# A minibinder against a DinB superfamily protein from Niabella

Target sequence: MRSQPLLDALVLLSEEHTRFAEVLQTLPGASLTQRPPCGGWNVLECMEHLNRYSIFYLREIDAVIQKAASRPAGNFKPGVLGNYFCKIIHPDSSQKAMKTSQPMNTQNARLTPAVLTDFISHQQQFLQLLEKARGINIGKEKTGTSLSRMIRLKLGDTLRFVAYHNERHVRQARNVIAISG

Starting binder sequence: QELDELLKELGFDVDDDFDDDLDDDEDMSREELIEYAKKIIKENPGDPKKVKQATILLLAAIAAAAHF

Backbone model:
Amino acid sequence: MRSQPLLDALVLLSEEHTRFAEVLQTLPGASLTQRPPCGGWNVLECMEHLNRYSIFYLREIDAVIQKAASRPAGNFKPGVLGNYFCKIIHPDSSQKAMKTSQPMNTQNARLTPAVLTDFISHQQQFLQLLEKARGINIGKEKTGTSLSRMIRLKLGDTLRFVAYHNERHVRQARNVIAISG
Amino acid sequence: QELDELLKELGFDVDDDFDDDLDDDEDMSREELIEYAKKIIKENPGDPKKVKQATILLLAAIAAAAHF
Repeated sequence: MRSQPLLDALVLLSEEHTRFAEVLQTLPGASLTQRPPCGGWNVLECMEHLNRYSIFYLREIDAVIQKAASRPAGNFKPGVLGNYFCKIIHPDSSQKAMKTSQPMNTQNARLTPAVLTDFISHQQQFLQLLEKARGINIGKEKTGTSLSRMIRLKLGDTLRFVAYHNERHVRQARNVIAISG
Repeated sequence: QELDELLKELGFDVDDDFDDDLDDDEDMSREELIEYAKKIIKENPGDPKKVKQATILLLAAIAAAAHF
């Protein structure tokens, strides 16, 4: 795929996620903390789950970009493992009642609307990193993963994974709000 | 972290790491990744580095479906 159009798409998607969080800031606290009938996460739990992933991945991405000496390439080819991760996390992946690992599970955490301020701040950082990534080879630079310290993915796949994971739980949060209407 | 614990129990360390360098030109499914990793293990018994890297790939493909 072409590298710059990929980054453009991730920027647009992440700007949509930021605008959604800004809308959430205008809602009553009851709307943010109500649970879906099936007993899943409320809106704040969805967004805090994304915050916990951002704390890990923004640090990894920033460290790689700060040290990168590569030049941008016109094309990005996903790696076999990174592309597989992106396919299974994408919200159009149809068969996953996915179990979140214990450090990333936010159910029953004590949460306040400050979660939304944190999410918006993380999105601003991610957007800045996406712009910086335009100047390096996202197919040659590698980041670590939250799955294992022994696994490194292409930076382009890590950027895709973060954006698609955000979309997954933003859609989940939208669905929780929709059932209250 | 659960995968890290398993890899340590199998005797892997930081020098046995896996970089995802192979391009996904085939758009591989989970089952295709597992078979690809098994093939590398089977065909390279004299190359412990390749075997260890393919083992990490195999276990990551299995673990990701349970943890994402």

The site combined a target helix bearing Val80, Leu81, Tyr84 and Phe85 with a target loop running from Leu147 to Lys154. The binder's first helix met that loop, its long acidic loop spanned both elements, and its second and third helices lay against the target helix. Below, residues numbered up to 68 belong to the binder, and higher numbers belong to the target.

All structures and binding outcomes described here were predicted by computation, not measured. Each variant was compared with the baseline, the best design up to that point.

## The acidic loop and its flanking helices

The first variant was Asp19→Val/Ala66→Tyr. Asp19 had formed a salt bridge with the target's Arg152, while Ala66 had no steady partner. Predicted binding strength was higher than for the starting design, and this variant became the baseline. Val19 lay against Lys142 and Arg152, and Tyr66 grazed Ser101. Valine may have suited the hydrocarbon stems of those basic side chains, although neither edit was tested alone.

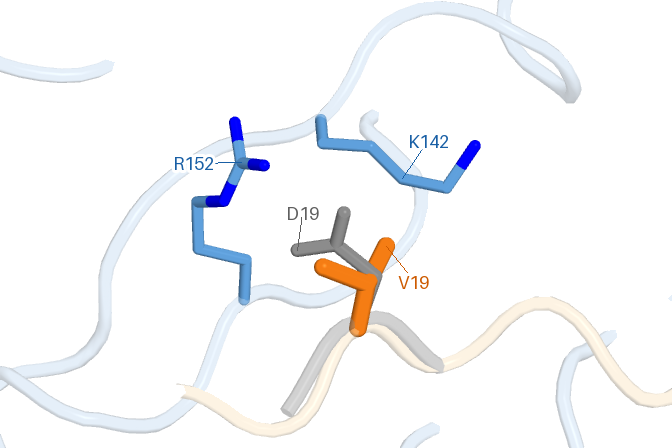
Asp19→Val beside Lys142 and Arg152, with the old side chain gray, the new one orange and target residues blue. In every panel, a dashed line is a polar contact in that particular model; the text goes by what most predictions agree on, which may be fewer bonds.

In Asp13→Pro/Leu22→Glu/Asp23→Ser, the outgoing Asp13 had brushed Met150, Leu22 had held Val80 by packing and a backbone hydrogen bond, and Asp23 had touched Lys77 and paired with Lys154. With these edits in place, predicted binding fell sharply. Glu22 took over the lysines, but the binder lost its Asp21 salt bridge to Lys142 and its Asp24 backbone bond to Pro78. Asp21 now bonded to Val80, suggesting that the loop had slipped out of register.

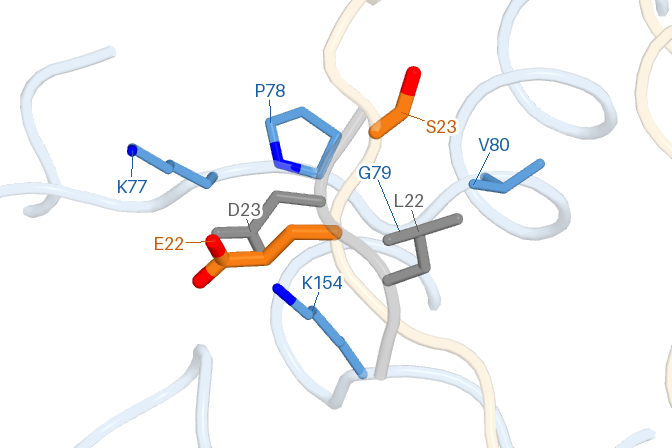
Leu22→Glu and Asp23→Ser near target residues Lys77, Val80 and Lys154.

Leu7→Tyr/Arg30→His/His67→Tyr changed one residue in each helix. Leu7 had rested on Met150 and Arg30 on Tyr84, while His67 had just reached Ser101. Together the edits were predicted to favor binding, and they were carried forward. Tyr7 stayed on Met150, His30 added a hydrogen bond to Tyr84, and Tyr67 lay along Lys99, Thr100 and Ser101. Either the new bond or the broader aromatic contact could have helped.

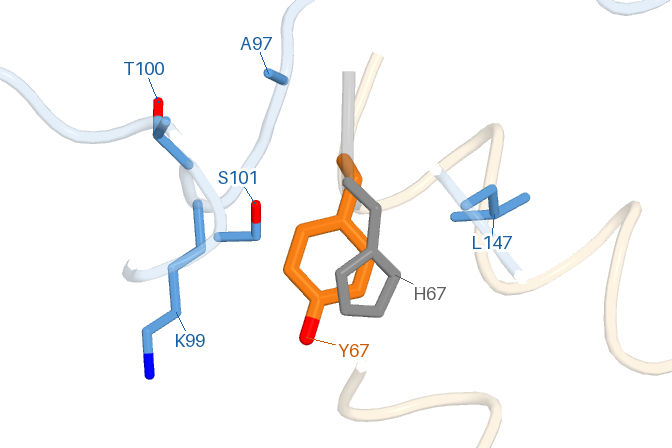
His67→Tyr with target residues Lys99, Thr100 and Ser101.

Leu22→Phe/Ser29→Arg replaced a leucine whose backbone had bonded to Val80 and a serine that had skimmed Lys87. The pair left predicted affinity about as it was, and the baseline was retained. Phe22 kept the backbone bond and leaned on Val80, while Arg29 only brushed Tyr84 and Lys87. Extra bulk here appeared tolerated but unrewarded.

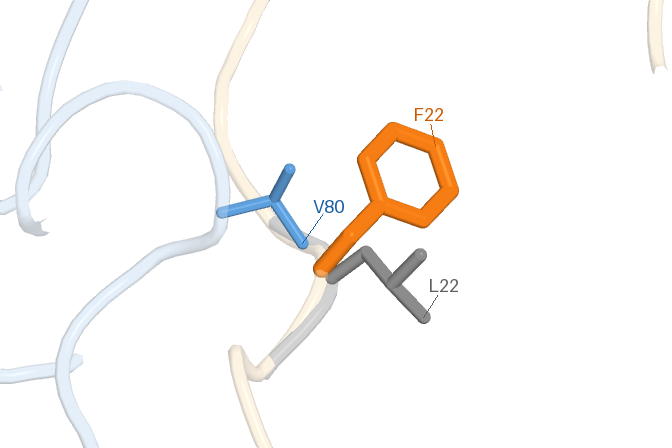
Leu22→Phe beside the target's Val80.

Tyr7→Leu/Asp13→Leu/Val19→Met altered Tyr7 on Met150, Asp13 at the edge of Met150, and Val19 against Lys142 and Arg152. Computed affinity declined steeply. The binder shifted: both leucines found Met150, but Met19 moved to Val80 and Phe18 left Leu81. The new hydrophobic side chains may have encouraged a less favorable arrangement of the loop.

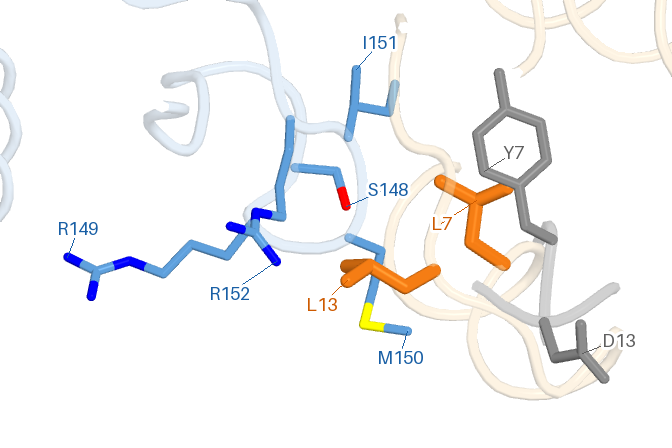
Tyr7→Leu and Asp13→Leu near target residues Met150, Ile151 and Arg152, with the old binder laid onto the new pose.

Asp17→Ala/Glu26→Ala removed two acids. Asp17 had touched Met150 and formed a salt bridge with Arg152, whereas Glu26 had made no lasting contact. The edits stabilized the modelled complex and entered the baseline. Ala17 kept Met150, and Ala26 settled against Pro78 and Asn83, bonding to the latter through its backbone. Asp23 switched its salt bridge from Lys154 to Lys77. A small residue at position 26 may have allowed a closer approach, and the Asp17 bridge appeared dispensable.

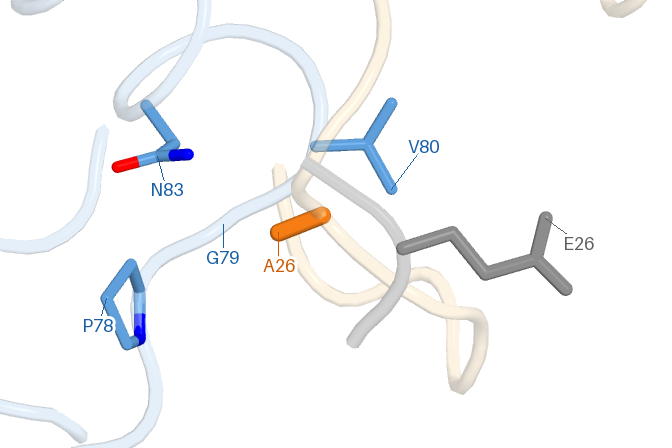
Glu26→Ala near target residues Pro78 and Asn83, with the old binder laid onto the new pose.

## Position 20 and the start of the target helix

Leu3→Ile/Asp20→Pro/Ala63→Met came next. Leu3 had touched Leu147 and Ser148, and Ala63 had touched Leu147. Asp20 had hydrogen-bonded to the backbone of Val80, Leu81 and Gly82, while its own backbone paired with Arg152. Predicted binding strength was far lower than for the baseline. Pro20 met only Lys142, Ile3 kept only Leu147, and Met63 found no steady partner. A carboxylate suits the exposed backbone NH groups at the start of a helix, so losing this cap probably contributed.

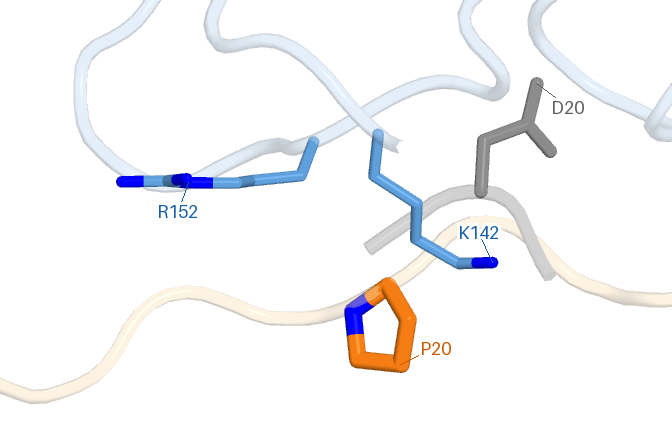
Asp20→Pro with target residues Lys142 and Arg152, the old binder superimposed on the new pose.

Ala17→Gln/Asp20→Tyr/Ser29→Phe replaced the same aspartate, along with Ala17 on Met150 and Ser29 at the fringe of Tyr84 and Lys87. With these in place, modelled binding fell. Phe29 packed against Tyr84 and Lys87, but Gln17 made only glancing contacts, Tyr20 lay on Lys142 and Arg152, and Phe18 lost its backbone bonds. The added packing apparently could not make up for the missing cap and loosened loop.

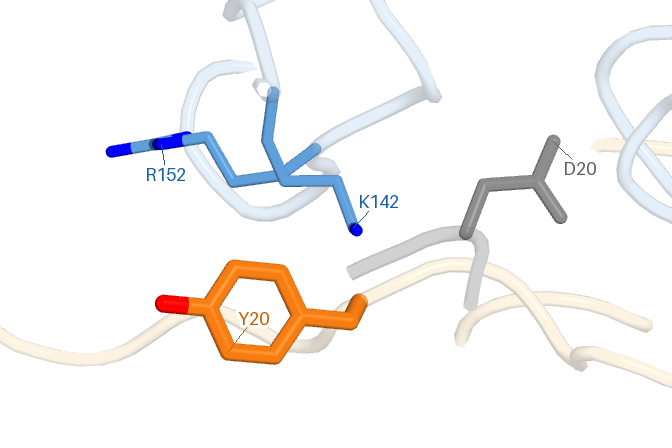
Asp20→Tyr with target residues Lys142 and Arg152, the old binder superimposed on the new pose.

## The C-terminal end and the loop phenylalanines

In Phe12→Gln/Ala65→Val, the original Phe12 had lightly touched Met150, and the backbone of Ala65 had bonded to Gln95. The edits were predicted to disfavor binding strongly. Gln12 remained marginal, and Val65 grazed Tyr84, Ile88 and Met98. Backbone bonds from Tyr66 to Met98 and from Phe68 to Arg168 disappeared. Branched valine, less suited to a helix than alanine, may have unsettled the binder's end.

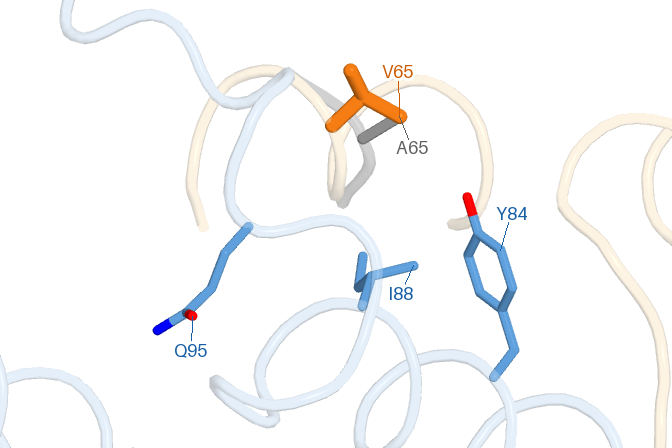
Ala65→Val among target residues Tyr84, Ile88 and Gln95.

Phe18→Met/Phe68→His exchanged two phenyl rings. Phe18 had rested on Leu81, and Phe68 had nestled among Phe85, Ile88, Ile89 and Phe161. The pair greatly weakened predicted affinity. Met18 preserved the backbone bonds to Met150 and Arg152 but lost Leu81, and His68 packed only against Ile89 and Ala97. Reduced hydrophobic burial at either position was the likely cost.

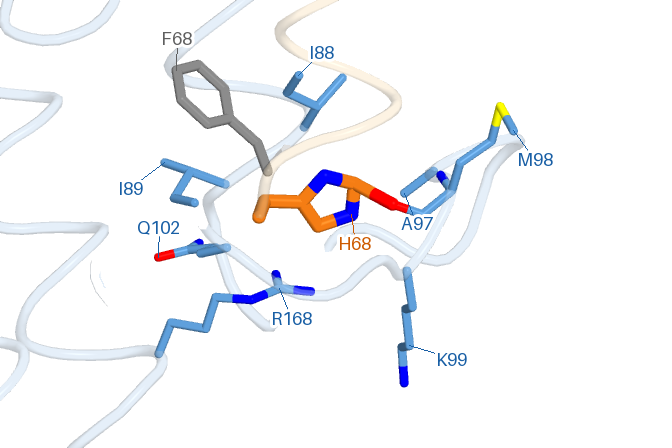
Phe68→His near target residues Ile88, Ile89, Ala97 and Arg168.

## The helical faces and the loop between them

Asp4→Asn/Asp20→Lys/Leu33→Lys changed Asp4, which had hydrogen-bonded to Ser148 and the Arg149 backbone, the capping Asp20, and Leu33, which had lain on Tyr84. Expected affinity declined severely. No reliable pose emerged, so new contacts could not be assigned. Although Asp20 had sat near the like-charged Asp157, lysine could not accept the capping hydrogen bonds, which offered one possible explanation.

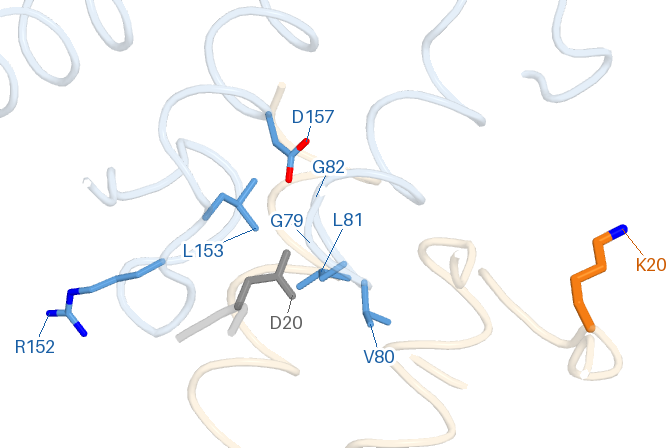
Asp20→Lys near target residues Val80, Leu81, Gly82 and Asp157, with the variant laid onto the earlier design's pose.

Ala26→Asn/Ala60→Phe enlarged two alanines, the first against Pro78 and Asn83 and the second against Leu81 and Ile151. This markedly destabilized the modelled complex. Asn26 bonded to the Pro78 backbone, and Phe60 additionally reached Phe85, Leu147 and Ser148. However, Leu3 lost Ser148, Ala63 lost Leu147, and Tyr66 lost its bond to Met98. The ring may have wedged neighboring surfaces apart.

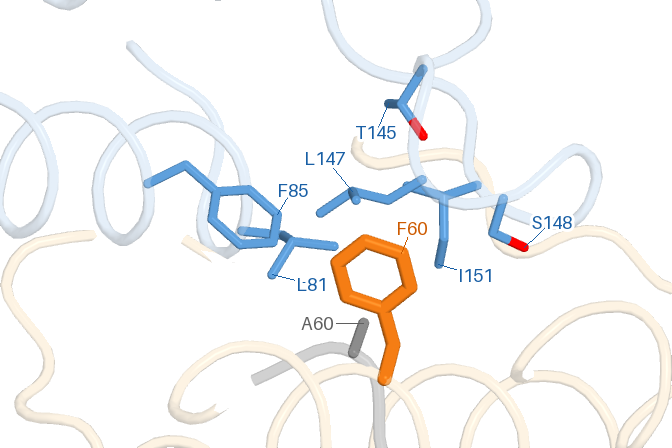
Ala60→Phe among target residues Leu81, Phe85, Leu147, Ser148 and Ile151.

Asp4→Pro/Tyr7→Gly/Val19→Phe replaced Asp4 at Ser148 and Arg149, Tyr7 at Met150, and Val19 at Lys142 and Arg152. Computed binding strength was far below the baseline's. In a shifted pose, Pro4 touched Ser148 without hydrogen bonding, Gly7 scarcely reached Met150, and Phe19 moved onto Val80 and Leu81. Proline and glycine probably weakened the first helix, while Phe19, like Met19 earlier, may have drawn the loop out of place.

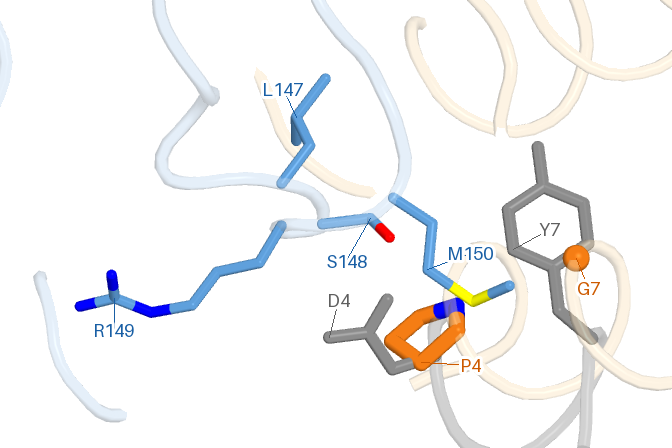
Asp4→Pro and Tyr7→Gly beside target residues Leu147 to Met150.

Tyr7→Gln/Ala61→Glu/Ala65→Asp introduced polar side chains. Tyr7 had covered Met150, Ala61 had brushed Leu81 and Tyr84, and Ala65 had bonded to Gln95. With these edits, predicted binding dropped steeply. Gln7 gained a hydrogen bond to Ser148 and Glu61 one to Tyr84, but Asp65 made only faint contacts and Ala60 lost Leu81. Placing charges beside a hydrophobic surface may have cost more than the new bonds returned.

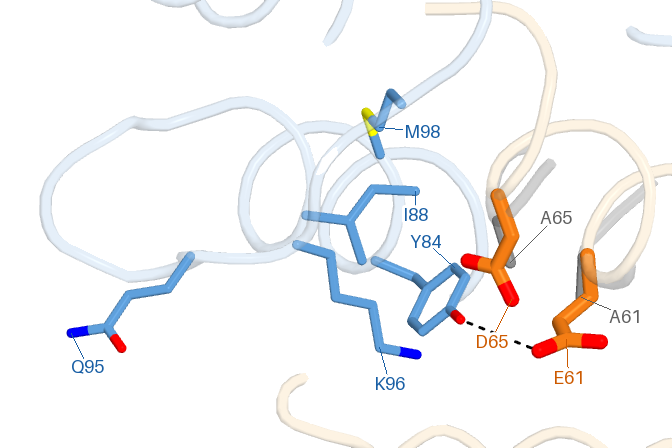
Ala65→Asp and Ala61→Glu near target residues Tyr84, Ile88, Gln95 and Met98.

Asp13→Val/Tyr67→Phe altered Asp13, which had grazed Met150, and Tyr67, which had rested on Lys99 and Ser101. The pair strongly disfavored binding in the prediction. Val13 remained peripheral, Phe67 made only light contacts, and Phe18 lost Leu81 and its backbone bond to Met150. The contacts at the edited positions did not readily explain so large a loss.

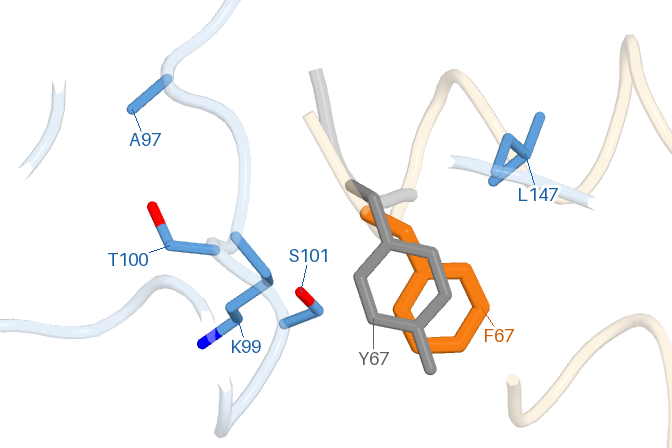
Tyr67→Phe with target residues Lys99, Ser101 and Leu147.

## The whole interface

The best design combined Leu7→Tyr/Asp17→Ala/Asp19→Val/Glu26→Ala/Arg30→His/Ala66→Tyr/His67→Tyr. It was predicted to bind far better than the start, with a confidently modelled interface.

Final binder sequence: QELDELYKELGFDVDDAFVDDLDDDADMSHEELIEYAKKIIKENPGDPKKVKQATILLLAAIAAAYYF

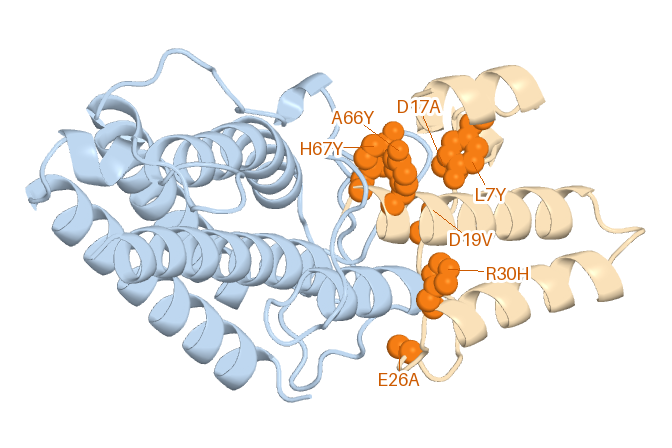
The final complex, with the target pale blue, the binder pale orange and side chains that differ from the start shown as orange spheres.

Because edits always came in groups, preferences at single positions remained inferences. In the binder's loop, the predictions favored aspartate at 20 to cap the target helix, phenylalanine at 18 on Leu81, compact valine at 19, and alanines at 17 and 26. In the first two helices, they favored a hydrogen-bonding aspartate at 4, tyrosine at 7 over Met150, and histidine at 30 against Tyr84. Toward the C-terminus, they favored small alanines at 60, 61 and 65, tyrosines at 66 and 67 along the target's Met98 to Ser101 stretch, and phenylalanine at 68 in the hydrophobic patch around Phe85.

The predictions disfavored variants that replaced Asp20, enlarged residue 19, put helix breakers in the first helix, or added bulk or charge at the third helix's close-fitting alanines. Variants that replaced Asp13 also fared poorly, despite its slight contact. New contacts were generally not rewarded when they displaced Phe18, Asp20 or the binder's C-terminal end.